# Design review: a nanobody against a TfoX/Sxy competence regulator

Target, a TfoX/Sxy family transcriptional regulator of competence genes from Pseudomonadota: MSLDTARARALEIAIQLGSLGTITVSRFFGGAALLADGVQFAFVIKGSLYLRVNEESRPAFEALGAAPFSYAGRSKSVTVASYYEAPAEIVDDADELRNWAARSRQAALAALTRKPRPKRQRWG

Starting nanobody: QLQLVESGGGLVQAGGSMRLSCAASRNIRLLVMGWHRQAPGKQRELVAKIFITPPDYADSVKGRFTISRDNTKNTVYLQMNSLKVEDTAVYYCAARRQFIPEEYWGQGTQVTVSS

Backbone model:
Amino acid sequence: MSLDTARARALEIAIQLGSLGTITVSRFFGGAALLADGVQFAFVIKGSLYLRVNEESRPAFEALGAAPFSYAGRSKSVTVASYYEAPAEIVDDADELRNWAARSRQAALAALTRKPRPKRQRWG
Amino acid sequence: QLQLVESGGGLVQAGGSMRLSCAASRNIRLLVMGWHRQAPGKQRELVAKIFITPPDYADSVKGRFTISRDNTKNTVYLQMNSLKVEDTAVYYCAARRQFIPEEYWGQGTQVTVSS
Repeated sequence: MSLDTARARALEIAIQLGSLGTITVSRFFGGAALLADGVQFAFVIKGSLYLRVNEESRPAFEALGAAPFSYAGRSKSVTVASYYEAPAEIVDDADELRNWAARSRQAALAALTRKPRPKRQRWG
Repeated sequence: QLQLVESGGGLVQAGGSMRLSCAASRNIRLLVMGWHRQAPGKQRELVAKIFITPPDYADSVKGRFTISRDNTKNTVYLQMNSLKVEDTAVYYCAARRQFIPEEYWGQGTQVTVSS
């Protein structure tokens, strides 16, 4: 995928995510990053959207079979456990994309500040 | 908007079995699905919930009740075995999206367990 294609995809996603704040797109290693009010919470590489996760949100991605971003290093694969591929059913549903991206923005903010941990609502 | 419709309730003898169904008006793959119950004069309580696996159960029903889902039919089930009089309640199907506190509820189905 070219950088122009990754940037174009990121801009499409940014339009859908305007409710999260001022969304900007910048160059990011081999693709395009998405930032909400200057905080990176996602990126597009090779046609896939990756969303920032933390300990509270990662299990939901893993339950859907999503994998963390990885790339080939010098001698072995490098896994970036803080970013997971967004499954197609999320990316293709504007309401779900906004929901999961909002959670990713919260995870990115928590990584920059003292760890406020918003509690997930649970039944029981 | 998501609508949930329960079915399968009724009268059953203690020790018996019953299967509840919950039909959803849209795709449920990304939803946390659950069953709750409310006995007369009691607060509504969670019985079981499931996103993928494993399901979570209230202690009072573990080993007797099983929640399952069929995403292709947008349907959630509650298999209830070894029923007790204290399981008598209105059973509600519930759904919510991950990370969002908004909840969707069915109108409920009565389960009455006779001694």

All structures and outcomes here are computed predictions, with no experimental test behind them. Residues are numbered sequentially along each chain, without an antibody numbering scheme.

The site is largely helical. In CDR1, Arg29 pairs with target Glu89, and Leu30 rests against target Leu64 and Ile90. In CDR2, Phe51 and Ile52 cover the surface around target Ala63. In CDR3, Arg97 through Ile100 meet target Ser57, Ala60 and the stretch from Asp95 to Arg103. Separately, several binder residues, including Val32 and Glu103, surround Trp123 near the target's C-terminus.

## 1. R97K

R97K in CDR3 leaves predicted binding about the same, so the starting design stays. Arg97 forms a salt bridge with target Glu96 and a hydrogen bond to the backbone of target Asp95. Lysine keeps only the salt bridge, and binder Glu103 also loses contact with target Trp123. The positive charge may be what matters most here.

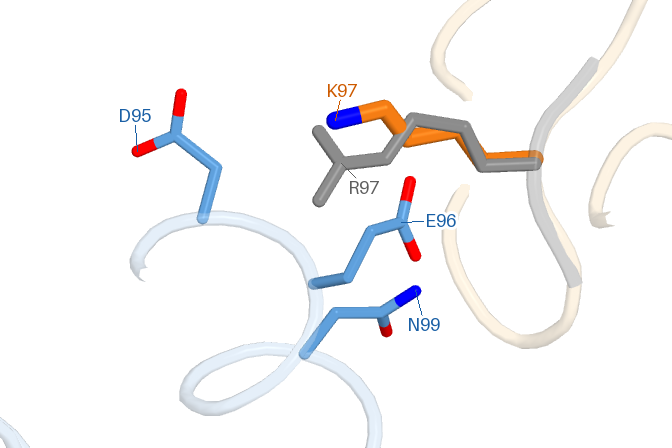
R97K near target Asp95, Glu96 and Asn99, with the old side chain gray, the new one orange and target residues blue. These views use one predicted model apiece and draw its polar contacts as dashes; the description keeps to bonds found in a majority of the models.

## 2. F51W

F51W in CDR2 makes no clear difference in silico and is not kept. Tryptophan covers target Ala60, Ala63 and Leu64 just as phenylalanine does. Binder Ile52 gains contact with target Leu64, while binder Glu103 loses its packing against target Trp123. The nonpolar patch seems to accept a larger ring without rewarding it.

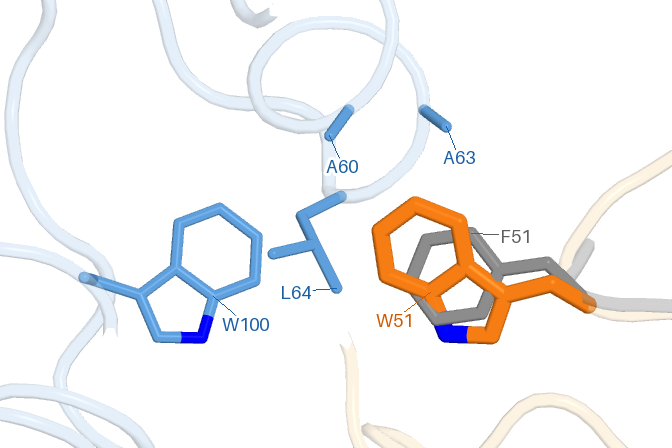
F51W beside target Ala60, Ala63, Leu64 and Trp100.

## 3. R29H and Q98N

Together, R29H and Q98N are disfavored by the calculation. Arg29 makes the salt bridge to target Glu89, while Gln98 lies against target Ala60 and Trp100 and hydrogen-bonds through its backbone to target Asn99. The variant cannot be placed reliably. Lost charge or shorter reach could be responsible, and neither mutation can be singled out.

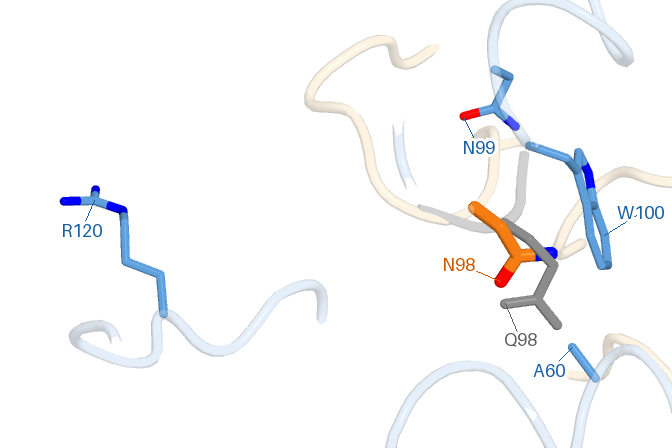
Q98N with target Ala60, Asn99, Trp100 and Arg120.

## 4. R97N

R97N is predicted to diminish binding sharply, and its binding geometry is uncertain. Short, neutral asparagine cannot replace arginine's salt bridge to target Glu96. Since lysine is tolerated, the likely requirement is a long, positively charged side chain.

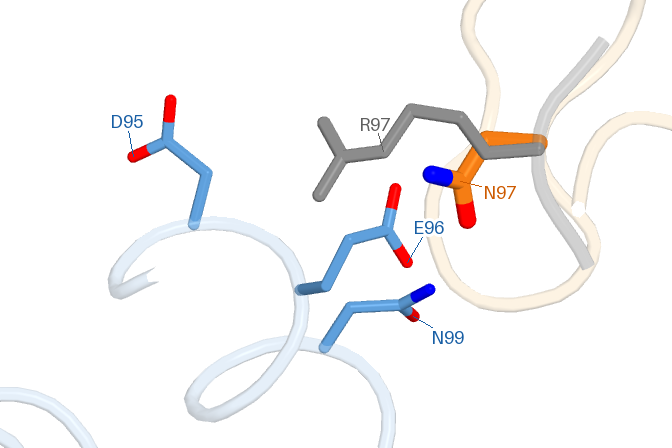
R97N laid onto the earlier design's pose, with target Asp95, Glu96 and Asn99.

## 5. Q98T

Q98T underperforms the starting design in silico and yields no dependable pose. Threonine is polar but short and branched near the backbone, so it may fail to lie along target Ala60 and Trp100 as glutamine does.

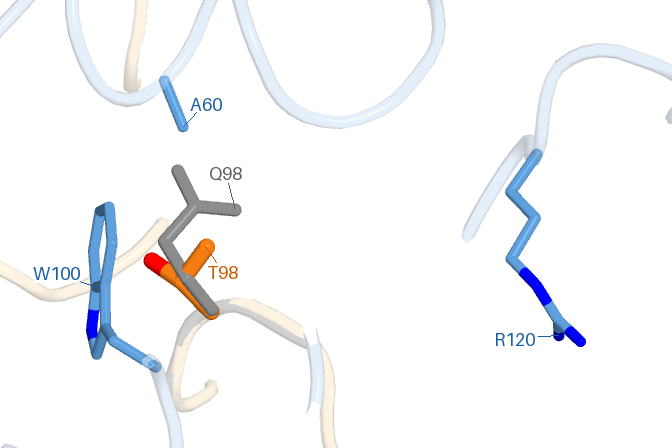
Q98T near target Ala60, Trp100 and Arg120.

## 6. V32G and F99M

V32G combined with F99M is disfavored by the calculation. In the starting design, Val32 touches target Trp123, and Phe99 sits against target Ser57, Trp100 and Arg103. Removing the valine side chain or the aromatic ring could each cost packing, but the new contacts are uncertain and the effects cannot be separated.

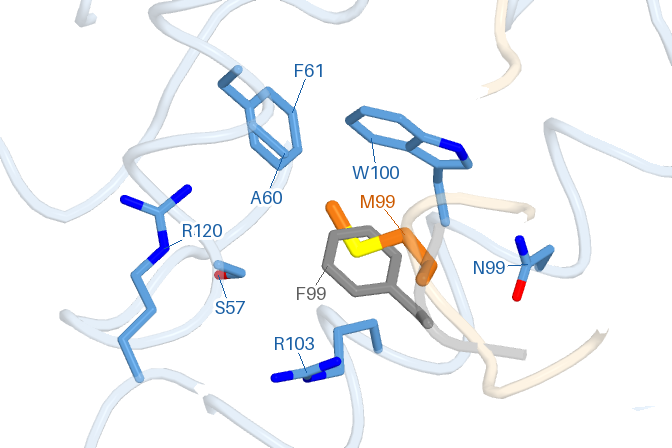
F99M among target residues including Ser57, Trp100 and Arg103.

## 7. I52F

With I52F, predicted binding is essentially unchanged, and isoleucine stays. The ring extends this CDR2 position's contact from target Ala63 to Leu64 as well. Meanwhile, binder Arg96 comes close to target Arg122, and repulsion between them may offset any gain.

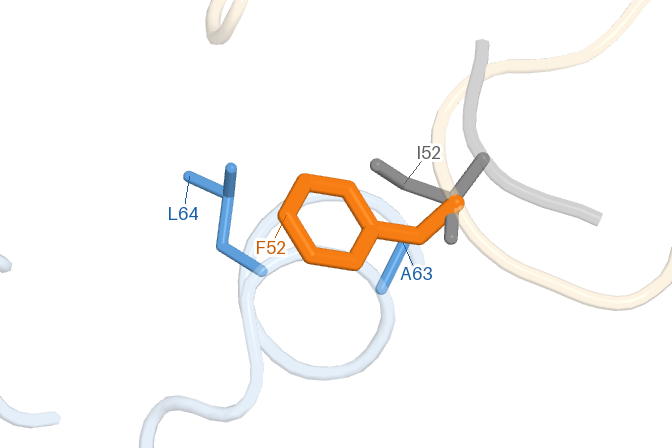
I52F beside target Ala63 and Leu64.

## 8. Q98I

Q98I is predicted to diminish binding, with no trustworthy placement on the target. A hydrophobic residue might seem suited to target Ala60 and Trp100, but isoleucine shares threonine's early branch. Both results suggest that glutamine's longer, flexible chain fits this spot better.

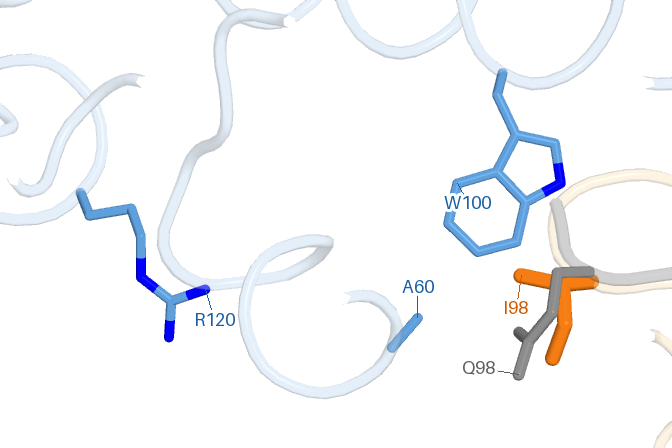
Q98I near target Ala60, Trp100 and Arg120.

## 9. L30Y

L30Y in CDR1 underperforms in silico, leaving the starting nanobody as the best design so far. Leu30 nestles among target Leu64, Glu89, Ile90 and Glu96. Tyrosine may be too bulky or polar for that space, though the variant's pose is too uncertain to show this.

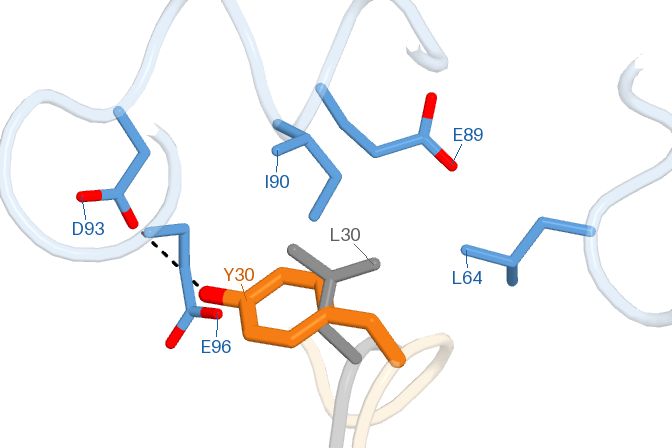
L30Y with target Leu64, Glu89, Ile90, Asp93 and Glu96.

## 10. P54R

P54R in CDR2 is predicted to boost binding greatly and is carried forward. Proline has no steady contact with the target, whereas arginine reaches target Glu62 and Ala63 and forms a salt bridge with the glutamate. Binder Phe51 also gains contact with target Trp100, and binder Ile52 with target Leu64. The new charge pair is the likeliest explanation, and removing proline's backbone constraint may also help the loop settle.

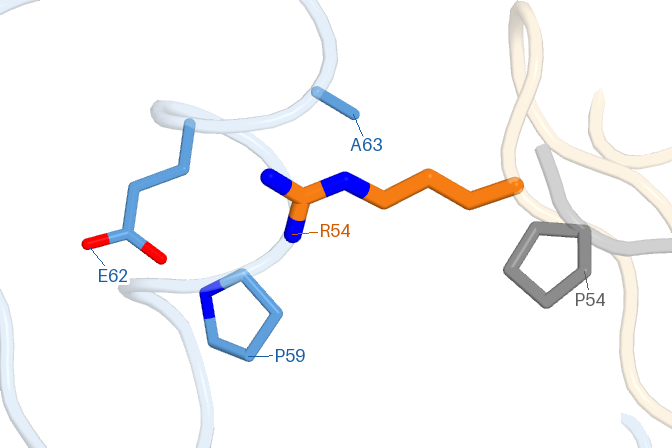
P54R near target Pro59, Glu62 and Ala63.

## 11. E103N

Added to the P54R design, E103N in CDR3 is favored by the calculation and is kept. Glu103 lies against target Trp123 and hydrogen-bonds to it, while asparagine makes no persistent target contact. The contacts do not explain the gain, but they suggest that this interaction is dispensable.

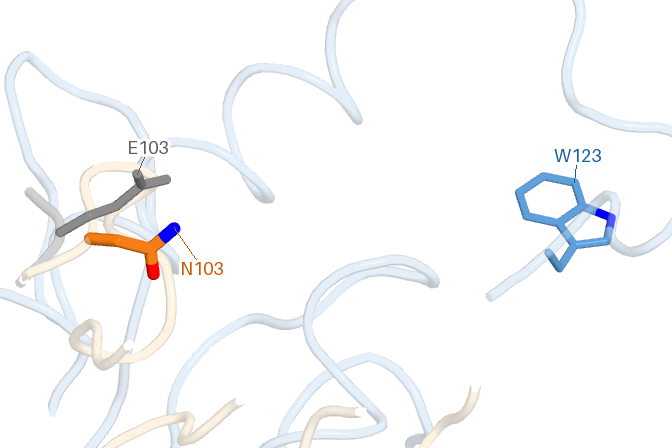
E103N and target Trp123.

## 12. R29K and F99Y

R29K with F99Y underperforms the best design so far by a wide margin in silico. Lys29 preserves the salt bridge to target Glu89. Tyr99 keeps phenylalanine's contacts with target Trp100 and Arg103 but loses those with Ser57 and Ala60.

Binder Phe51 also leaves target Ala63 and Leu64, and binder Arg54 loses a hydrogen bond to the backbone of target Pro59. New contacts from binder Ile52 and Arg97, including a salt bridge from the latter to target Asp95, apparently do not compensate. This step alone cannot divide the loss between the mutations.

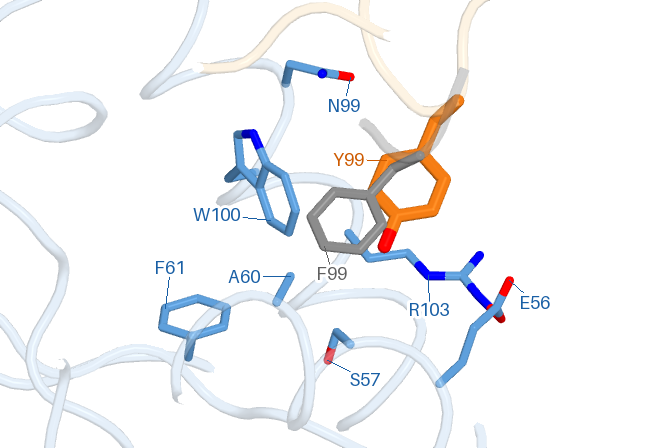
F99Y among target residues including Glu56, Ser57, Ala60, Trp100 and Arg103.

## 13. I100Q

I100Q in CDR3 is about neutral in the calculation and is not adopted at this step. Isoleucine's packing against target Asn99 becomes a hydrogen bond, as suits a pair of amides. Binder Arg97 loses its hydrogen bond to the backbone of target Asp95, so gains and losses may cancel.

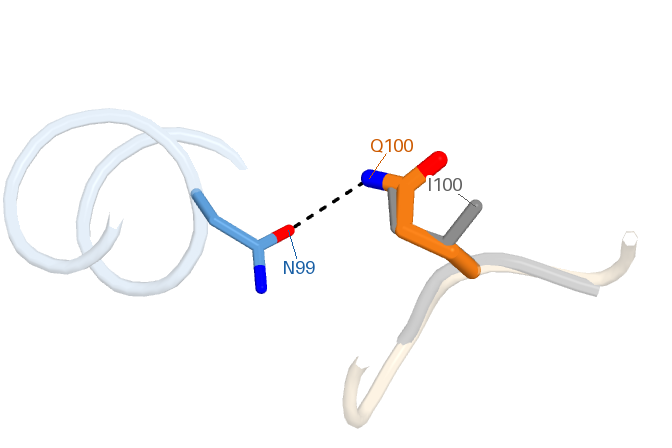
I100Q beside target Asn99.

## 14. I52G and I100Q

I52G with I100Q outperforms the best design so far in silico, and both mutations join P54R and E103N. Gln100 again hydrogen-bonds to target Asn99. Where Ile52 leans on target Ala63 and Leu64, glycine only grazes Ala63, but neighboring binder Thr53 gains a backbone-to-backbone hydrogen bond with that alanine.

Glycine's small size and flexibility may let the loop approach the helix. Because I100Q alone is neutral, I52G appears to make the difference, although it may need Gln100 to do so.

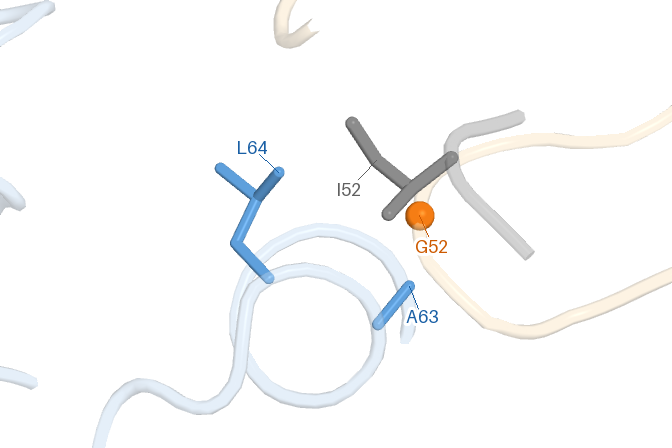
I52G beside target Ala63 and Leu64.

## 15. F99Y

On its own, F99Y is disfavored by the calculation, and phenylalanine stays. As in step 12, tyrosine holds on to target Trp100 and Arg103 but gives up Ser57 and Ala60. The added hydroxyl probably fits poorly and shifts the ring.

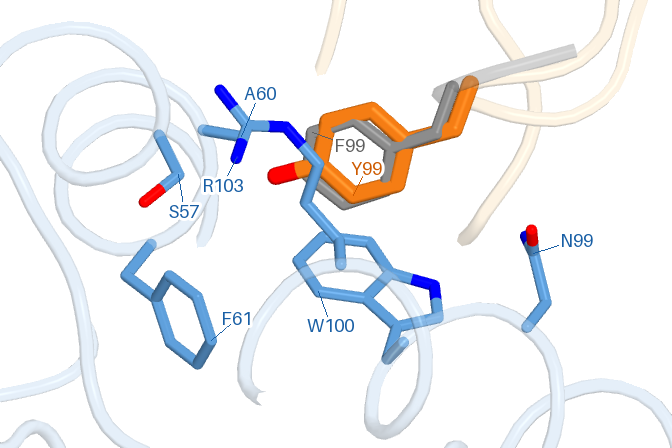
F99Y with target residues including Ser57, Ala60, Trp100 and Arg103.

## 16. F51I and G52E

F51I and G52E together are predicted to diminish binding severely and are not kept. Phe51 spans target Ala60, Ala63, Leu64 and Trp100, whereas isoleucine reaches only Ala63. Glu52 contacts target Ala63 more fully than glycine does, but binder Thr53 loses its backbone hydrogen bond and binder Arg54 loses contact with target Pro59. Both reduced aromatic coverage and a displaced loop could contribute.

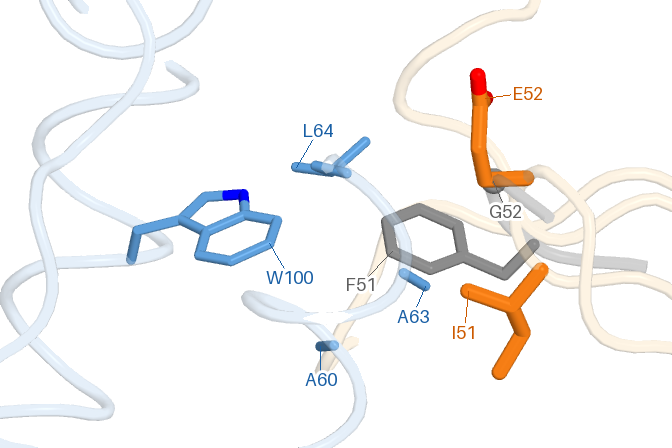
F51I and G52E with target Ala60, Ala63, Leu64 and Trp100.

## The final design and what the target wants

The best design overall comes from step 14. It carries I52G, P54R, I100Q and E103N, and far outperforms the starting nanobody in silico, with a confidently predicted interface.

Final nanobody: QLQLVESGGGLVQAGGSMRLSCAASRNIRLLVMGWHRQAPGKQRELVAKIFGTRPDYADSVKGRFTISRDNTKNTVYLQMNSLKVEDTAVYYCAARRQFQPENYWGQGTQVTVSS

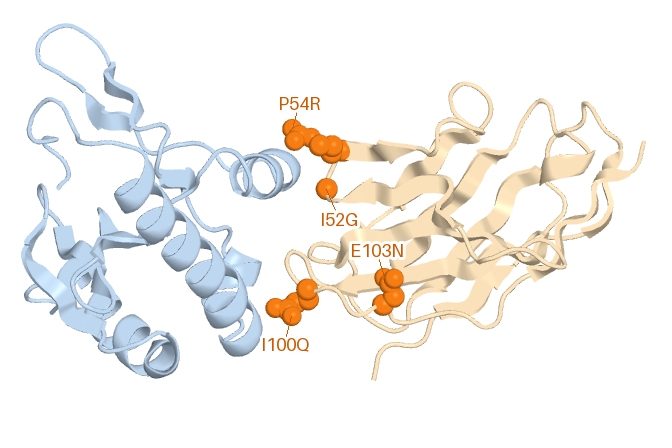
The final complex, with the target pale blue, the binder pale orange and side chains that differ from the start as orange spheres.

The predictions favor a nonpolar center made of binder Leu30, Phe51 and Phe99, covering the surface around target Ala60, Leu64, Ile90 and Trp100. Position 51 accepts tryptophan too, while position 99 prefers phenylalanine to tyrosine. Beside them, glutamine is the favored residue among those tried at 98.

Around that center, they favor long, positive side chains facing target glutamates: binder Arg29 with Glu89, Arg54 with Glu62 and Arg97 with Glu96. Lysine also serves at 97. Binder Gly52 is favored alongside Gln100, apparently by letting the CDR2 backbone bond to target Ala63. At binder position 103, asparagine is preferred to glutamate despite making no steady contact.

The calculations argue against a short, neutral residue at binder position 97, threonine or isoleucine at 98, and tyrosine at 30 or 99. Removing the aromatic ring at 51 or 99 also looks risky, although that evidence comes only from paired mutations.